Side-chain replacements in a nanobody directed at a bacterial DUF4258 protein

The target was a bacterial DUF4258 domain-containing protein: MSRPDRMISSEEIEAVIWNGEVIEDYPEDRRGNSCLIWGVGEGNRVLHVVCAPKVDYLAIITAYLPDPEAWSEDFKRRKP

The starting binder was a nanobody of 121 residues: ELQLVESGGGLVQAGGSLTVSCAASGFTDGVIAMGWSRQAPGKERELVAGILFNGKTKYADTVKGRFTISRDNAKNTLYLQMNSLKPEDTAMYYCARKGPRLSKGGNSTYWGQGTQVTVSG

Predicted starting complex, target first:
Amino acid sequence: MSRPDRMISSEEIEAVIWNGEVIEDYPEDRRGNSCLIWGVGEGNRVLHVVCAPKVDYLAIITAYLPDPEAWSEDFKRRKP
Amino acid sequence: ELQLVESGGGLVQAGGSLTVSCAASGFTDGVIAMGWSRQAPGKERELVAGILFNGKTKYADTVKGRFTISRDNAKNTLYLQMNSLKPEDTAMYYCARKGPRLSKGGNSTYWGQGTQVTVSG
């Protein structure tokens, strides 16, 4: 059971970026070359982090707990 | 062609210093993270140091205070300054780069061929 007000900390996001796996890329994104990183955060919860590396920094676009209605059991592939 | 080329390895006496470099070429995407790993004979490859594009770094406990990772964005080059070297630091040192683009094989992390560091005495 997850609560809608549960916070995803910057430390949890960084851990996903370090240890996680790029599962989708978005080379035509207007934000530049962005990607979706899959990783495991606090309490064994799966997170998705969307980021775009820029010239001088890494832009964290969004981070969220993936919807099980939209994603496979491992949260690595989109459902049709 | 995408390449990561390590250089700067060699033989050094215990207590000495060495800088290894990793030149990246052919990459058209940005970088998420870069890092150095090492592998000694008969051991598994281990993370030595990493740097996120936002500048945050991390180090293996065995090298903290002795090694410094840095990146020169203008030259697309990653550095590892190694001070106070010990015989236990002897290993092949590999550069790694994680980017946002997936290869055809589904992998966004590239590895170099490695540069040997040997610490004697």
């Amino acid at each position: 059971m997850s609560r809608p007000d549960r916070m995803i900390s910057s430390e949890e996001i960084e851990a996903v970026i370090w240890n996680g796996e790029v599962i989708e890329d978005y080379p035509e994104d207007r934000r530049g070359n962005s990607c979706l990183i899959w990783g495991v955060g606090e309490g064994n919860r799966v997170l998705h982090v969307v980021c775009a590396p820029k010239v001088d920094y890494l832009a964290i676009i969004t981070a969220y707990l993936p919807d099980p209605e939209a994603w496979s059991e491992d949260f690595k592939r989109r459902k049709p | 062609e995408l390449q990561l080329v390590e250089s700067g390895g060699g033989l050094v006496q215990a207590g000495g210093s060495l800088t290894v470099s990793c030149a990246a070429s052919g990459f058209t995407d940005g970088v998420i993270a870069m890092g150095w790993s090492r592998q000694a004979p008969g051991k598994e490859r281990e993370l030595v140091a990493g740097i996120l594009f936002n500048g945050k770094t991390k180090y293996a406990d065995t090298v903290k205070g002795r090694f410094t990772i840095s990146r020169d964005n203008a030259k697309n080059t990653l550095y590892l300054q190694m001070n106070s070297l010990k015989p236990e630091d002897t290993a092949m040192y590999y550069c790694a780069r994680k980017g946002p683009r997936l290869s055809k094989g589904g992998n966004s992390t590239y590895w170099g061929q490695g540069t040997q560091v040997t610490v004697s005495g």

The site included a target helix bearing Glu14, Ile17 and Trp18, a strand from Val22 to Asp25, and strand and loop residues around Cys35, Pro53 and Leu58. At the outset, binder Leu52, Lys56 and Lys58 of CDR2 lay against the helix, and binder Phe53 covered target Lys54 to Leu58. Ile32 of CDR1 touched target Cys51 and Leu58, while CDR3 reached the end of the helix and the strands. Residues are numbered sequentially along each chain, not by an antibody scheme.

All structures and binding outcomes were computed predictions, and none was measured in an assay. Each mutant was built from and compared with the best design so far, called the reference.

According to the structural model, methionine in place of binder Gly50 left binding essentially unaffected. Glycine had only grazed target Trp18, whereas methionine packed against it, as did binder Leu47. Binder Phe53 gained a backbone hydrogen bond to target Leu58 but left Lys54, Val55 and Asp56, so gains and losses may have cancelled. The starting design remained the reference.

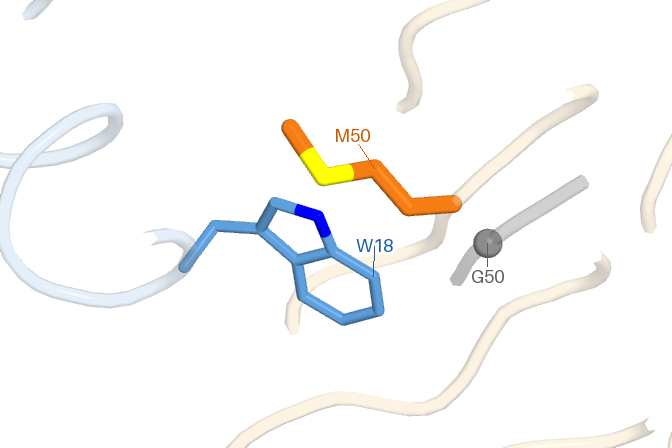
Methionine in place of Gly50 beside target Trp18, with the old residue gray, the new one orange and the target blue. Only one of the repeated predictions is pictured each time, with dashes for its possible hydrogen bonds; the text goes by what most predictions agree on, which may be fewer bonds.

Glutamate in place of binder Asn54 was predicted to render the binder neither more nor less potent. Marginal contacts with target Glu14 and Leu58 gave way to equally marginal ones with Asp56 and Tyr57. Binder Arg101 gained contact with target Asn33 without evident benefit, and the replacement was not kept.

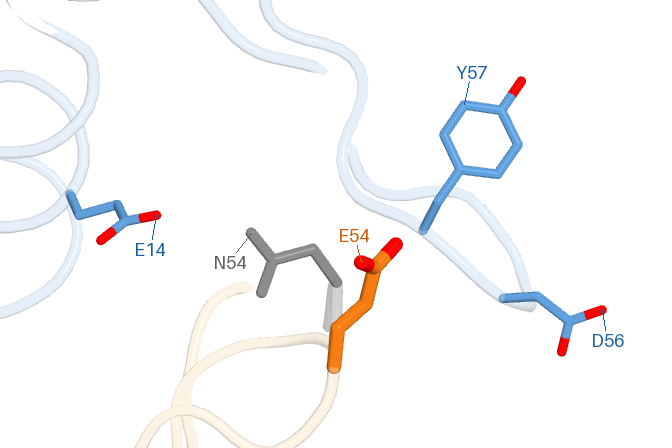
Glutamate in place of Asn54, with target Glu14, Asp56 and Tyr57.

The computed outcome of alanine in place of binder Pro100 was a complex of about the same stability. Alanine rested on target Cys35 and Pro53 as proline had, and binder Ile32 added contact with target Ile37. The proline ring therefore seemed dispensable, but the reference stood.

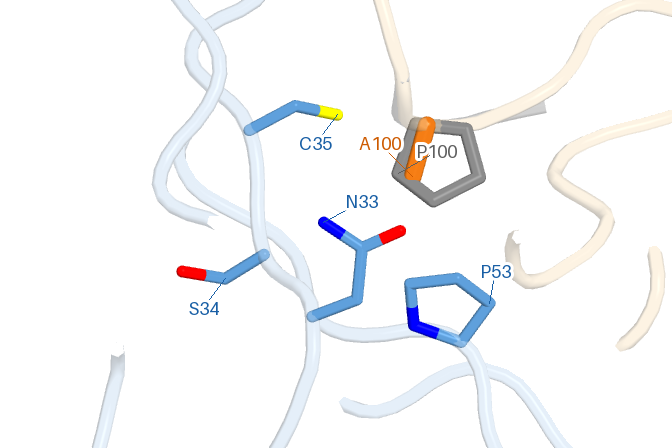
Alanine in place of Pro100, with target Asn33, Ser34, Cys35 and Pro53.

In the model, tyrosine in place of binder Asn54 increased binding. Where asparagine had scarcely reached the target, tyrosine packed against Tyr57, Ala59 and Ile60, hydrogen-bonded to the Ile60 backbone and paired its own backbone with that of Leu58. Binder Ile32 gained target Ile17 and Cys35, and binder Leu47 gained Trp18, while Phe53 left the target's Lys54 to Asp56. The large ring probably helped by reaching surface that asparagine could not. This mutant became the reference.

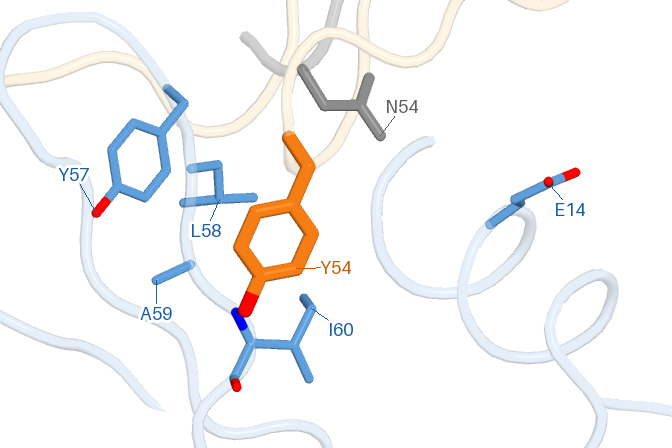
Tyrosine in place of Asn54, with target Glu14, Tyr57, Leu58, Ala59 and Ile60.

Alanine in place of binder Ser108 rendered the binder less potent in the prediction. Serine had lain against target Val22, but alanine held no consistent contact. The two differ only by a hydroxyl group, which may have supplied reach or helped to position CDR3. Serine was retained.

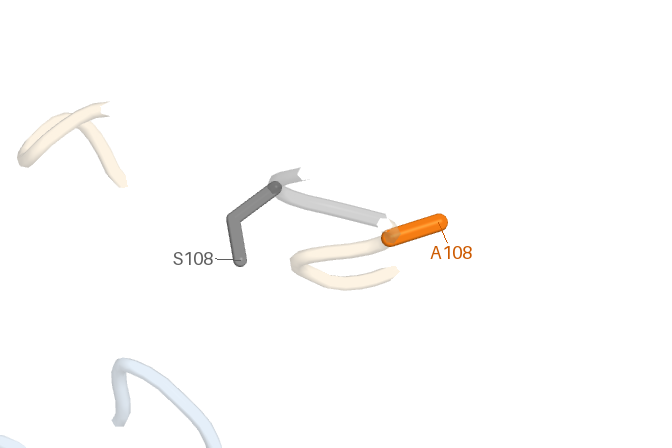
Alanine in place of Ser108, with the earlier binder superimposed on the new pose and no target residue near enough to draw.

The predicted outcome of tryptophan in place of binder Ile32 was a greatly destabilized complex. Isoleucine had fitted among target Ile17, Cys35, Pro53 and Leu58, whereas the mutant could not be placed reliably on the target. The indole was probably too bulky for this hydrophobic patch, and isoleucine stayed.

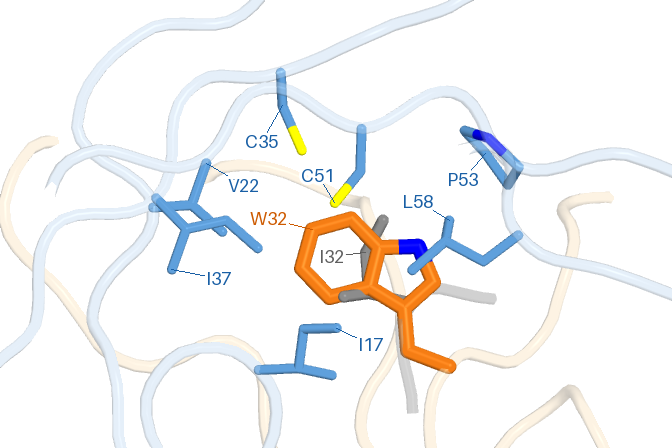
Tryptophan in place of Ile32, with target residues including Ile17, Cys35, Ile37, Pro53 and Leu58.

According to the model, phenylalanine in place of binder Tyr54 decreased binding. The packing on target Tyr57, Ala59 and Ile60 disappeared, along with the hydrogen bonds to Leu58 and Ile60. Binder Ile32 also lost target Ile17 and Cys35, although binder Lys58 and Lys98 gained contacts on the helix. In this setting the hydroxyl appeared to anchor the ring, and tyrosine was kept.

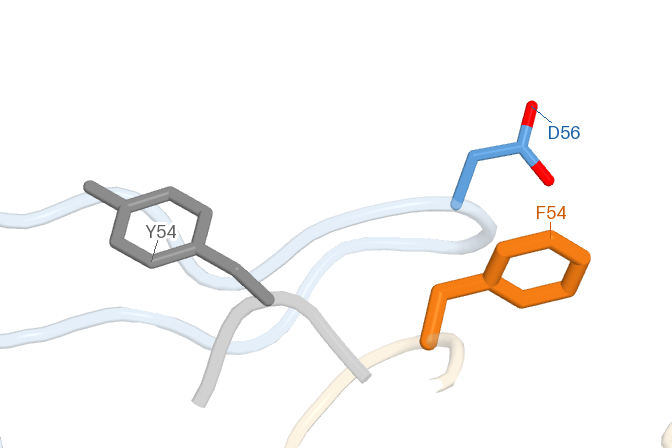
Phenylalanine in place of Tyr54 near target Asp56, with the earlier binder superimposed on the new pose.

Isoleucine in place of binder Leu52 was predicted to make the binder less potent. The side chain kept target Trp18 but exchanged Glu14 for Ile17, while binder Ile32 lost target Ile17 and Cys35 and binder Ala33 lost Trp18. Redistributing the same bulk may have disturbed these neighbours. The reference was unchanged.

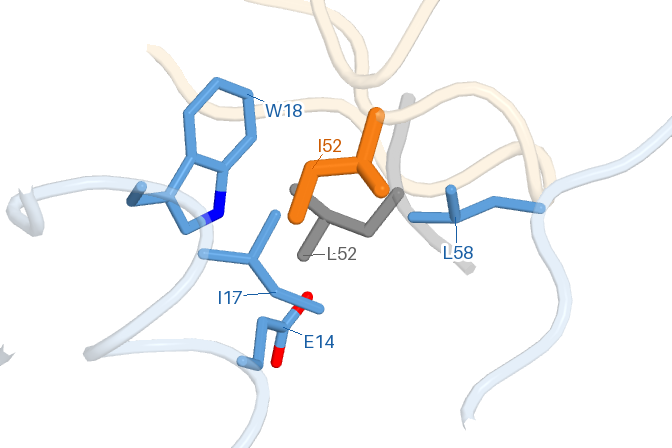
Isoleucine in place of Leu52, with target Glu14, Ile17, Trp18 and Leu58.

The modelled outcome of serine in place of binder Phe53 was a more stable complex. Phenylalanine had packed against target Ile13, Glu14, Ile17, Leu58 and Ile60, yet serine merely brushed Asp56, Tyr57 and Leu58. Binder Ile32 and Ala33 lost contacts too. However, binder Tyr54 now hydrogen-bonded to target Glu14 and packed on Leu58, and binder Lys58 met target Trp18. Removing one ring may thus have let its neighbour settle more favorably. This mutant became the reference.

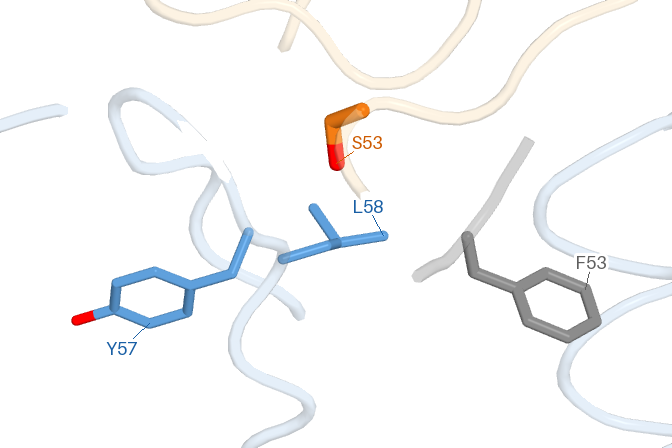
Serine in place of Phe53 near target Tyr57 and Leu58, with the earlier binder superimposed on the new pose.

Tyrosine in place of binder Arg101 lowered the binder's predicted potency. Both residues packed against target Pro27 and Asn33, but only arginine formed a salt bridge with Asp25. Loss of that charge pairing was the likely cause, and arginine was retained.

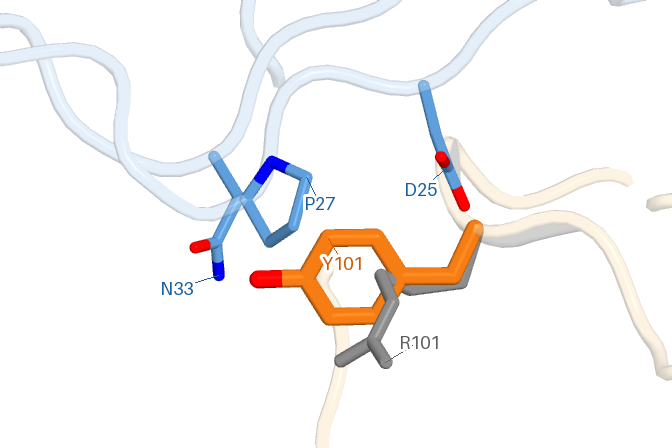
Tyrosine in place of Arg101, with target Asp25, Pro27 and Asn33.

In the structural model, proline in place of binder Gly50 decreased binding. Proline packed against target Trp18, which glycine had hardly reached, so the contacts did not explain the loss. Because methionine had made the same contact without penalty, proline's constraint on the backbone was a plausible cause. Glycine stayed.

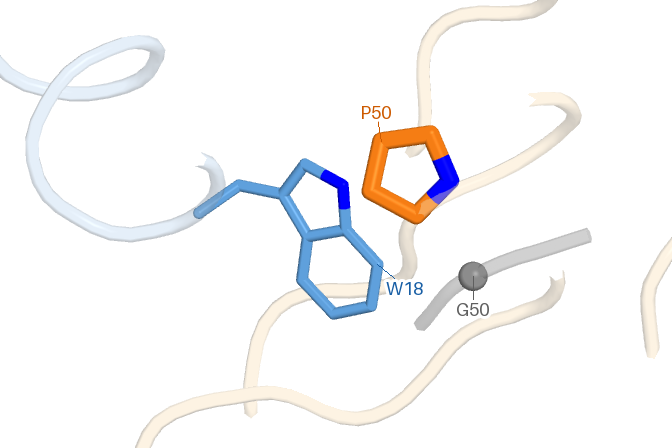
Proline in place of Gly50, beside target Trp18.

Serine in place of binder Pro100 was predicted to render the binder more potent. It preserved the packing on target Cys35 and Pro53 and added a hydrogen bond to the Asn33 backbone, although binder Ile32 lost target Pro53 and Leu58. Alanine had kept the same packing without benefit in an earlier reference, which pointed to the hydroxyl as the useful feature. This mutant became the reference.

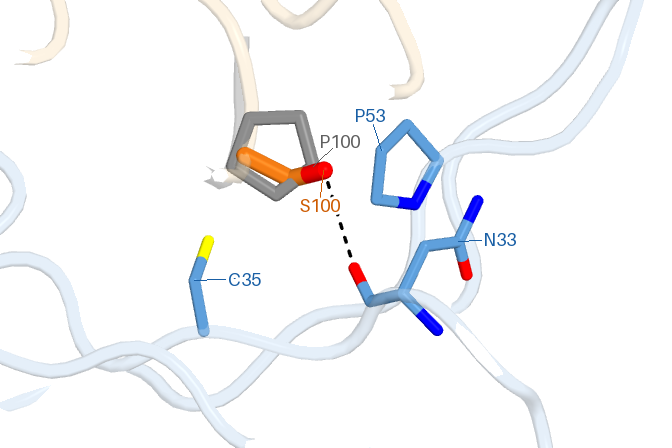
Serine in place of Pro100, with target Asn33, Cys35 and Pro53.

The computed outcome of aspartate in place of binder Leu52 was a far less stable complex. Aspartate still touched target Trp18 but no longer Glu14, and binder Tyr54 lost its hydrogen bond to that glutamate. A carboxylate here probably repelled Glu14 and was costly to shield from water beside Trp18. The mutant was set aside.

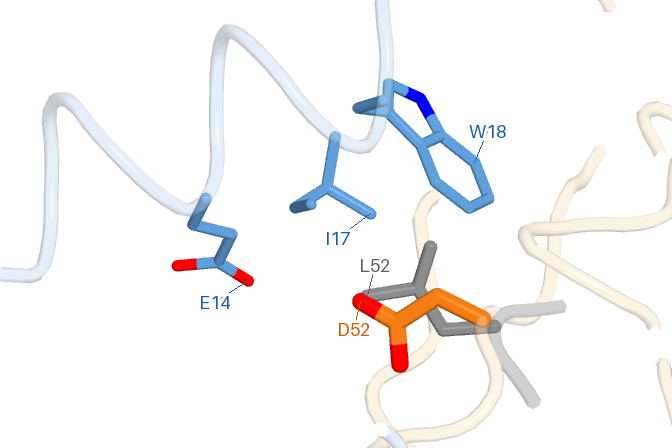
Aspartate in place of Leu52, with target Glu14, Ile17 and Trp18.

According to the model, phenylalanine in place of binder Tyr54, now in a reference carrying Ser53 and Ser100, left binding about the same. The hydrogen bond to target Glu14 was lost, but the ring kept Leu58 and added Tyr57. Earlier, the same replacement had left the ring without steady contact, so the value of the hydroxyl appeared to depend on its surroundings. Tyrosine remained.

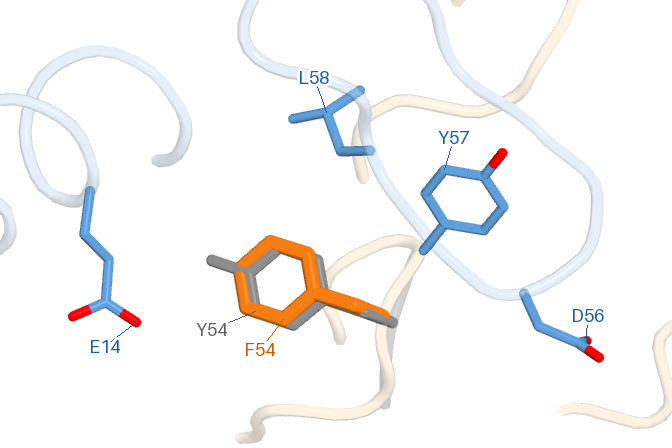
Phenylalanine in place of Tyr54, with target Glu14, Asp56, Tyr57 and Leu58.

Threonine in place of binder Leu52 made the binder neither more nor less potent in the prediction. It kept target Trp18 and lost Glu14, while binder Ile32 regained target Leu58. Neither losing the Glu14 packing nor branching near the backbone was therefore necessarily harmful, suggesting that aspartate had suffered from its charge and isoleucine from its bulkier shape or its different reference. Leucine was kept.

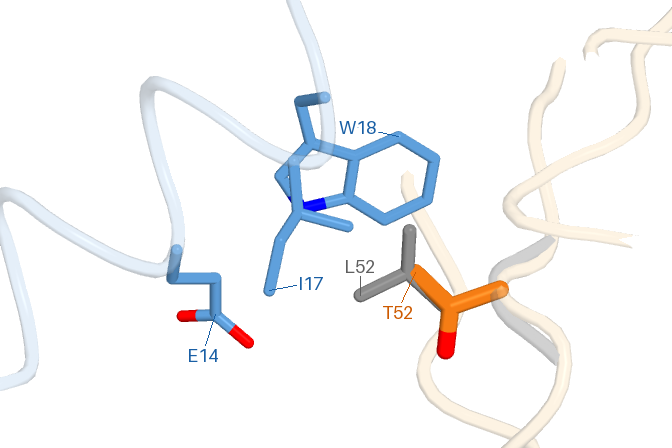
Threonine in place of Leu52, with target Glu14, Ile17 and Trp18.

The predicted outcome of tyrosine in place of binder Ile51 was a destabilized complex. Neither residue did more than graze target Trp18, so the effect was probably indirect. Binder Leu52 lost target Glu14, Ile32 exchanged target Ile37 for Pro53, and Lys98 gained target Val22, as though the larger side chain had shifted the loops. The replacement was not kept.

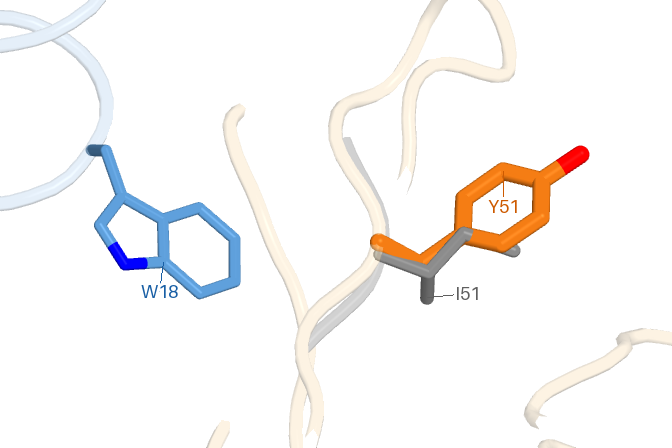
Tyrosine in place of Ile51, beside target Trp18.

The best design carried Ser53, Tyr54 and Ser100, had a confidently modelled interface, and was predicted to bind far better than the starting nanobody: ELQLVESGGGLVQAGGSLTVSCAASGFTDGVIAMGWSRQAPGKERELVAGILSYGKTKYADTVKGRFTISRDNAKNTLYLQMNSLKPEDTAMYYCARKGSRLSKGGNSTYWGQGTQVTVSG

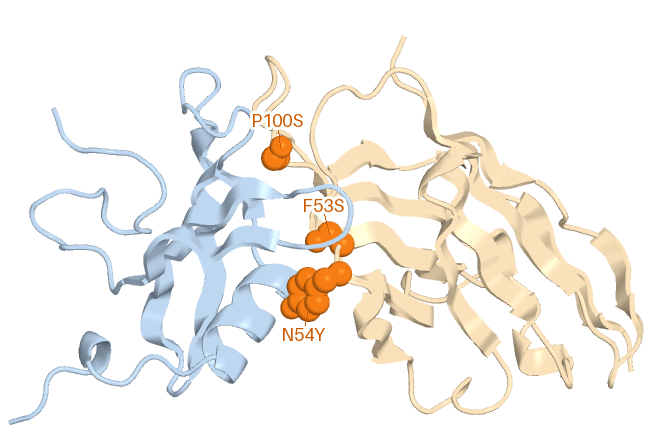
The final complex, with the target pale blue, the binder pale orange and the side chains that differ from the start as orange spheres.

Taken together, the predictions favored a CDR2 fitted around target Glu14, Trp18 and Leu58. This meant an aromatic ring at binder position 54, with tyrosine the safer choice, a small serine at 53, and leucine or threonine at 52. Binder Lys56 formed a salt bridge with Glu14 and Lys58 lay on Trp18, although neither was varied. In CDR3 the predictions favored serine at 100 to bond with the target's Asn33 backbone, arginine at 101 near Asp25 and Pro27, and serine at 108 against Val22, though the arginine's salt bridge was absent from the final model. Binder Lys98 and Leu102, also unvaried, hydrogen-bonded to the target backbone, with Leu102 lying along the strand from Val22 to Asp25.

The predictions disfavored large aromatic residues at binder positions 32 and 51, proline at 50, isoleucine and especially aspartate at 52, tyrosine at 101 and alanine at 108. On this surface, they suggested, a well-placed ring or hydrogen bond was worth more than added bulk.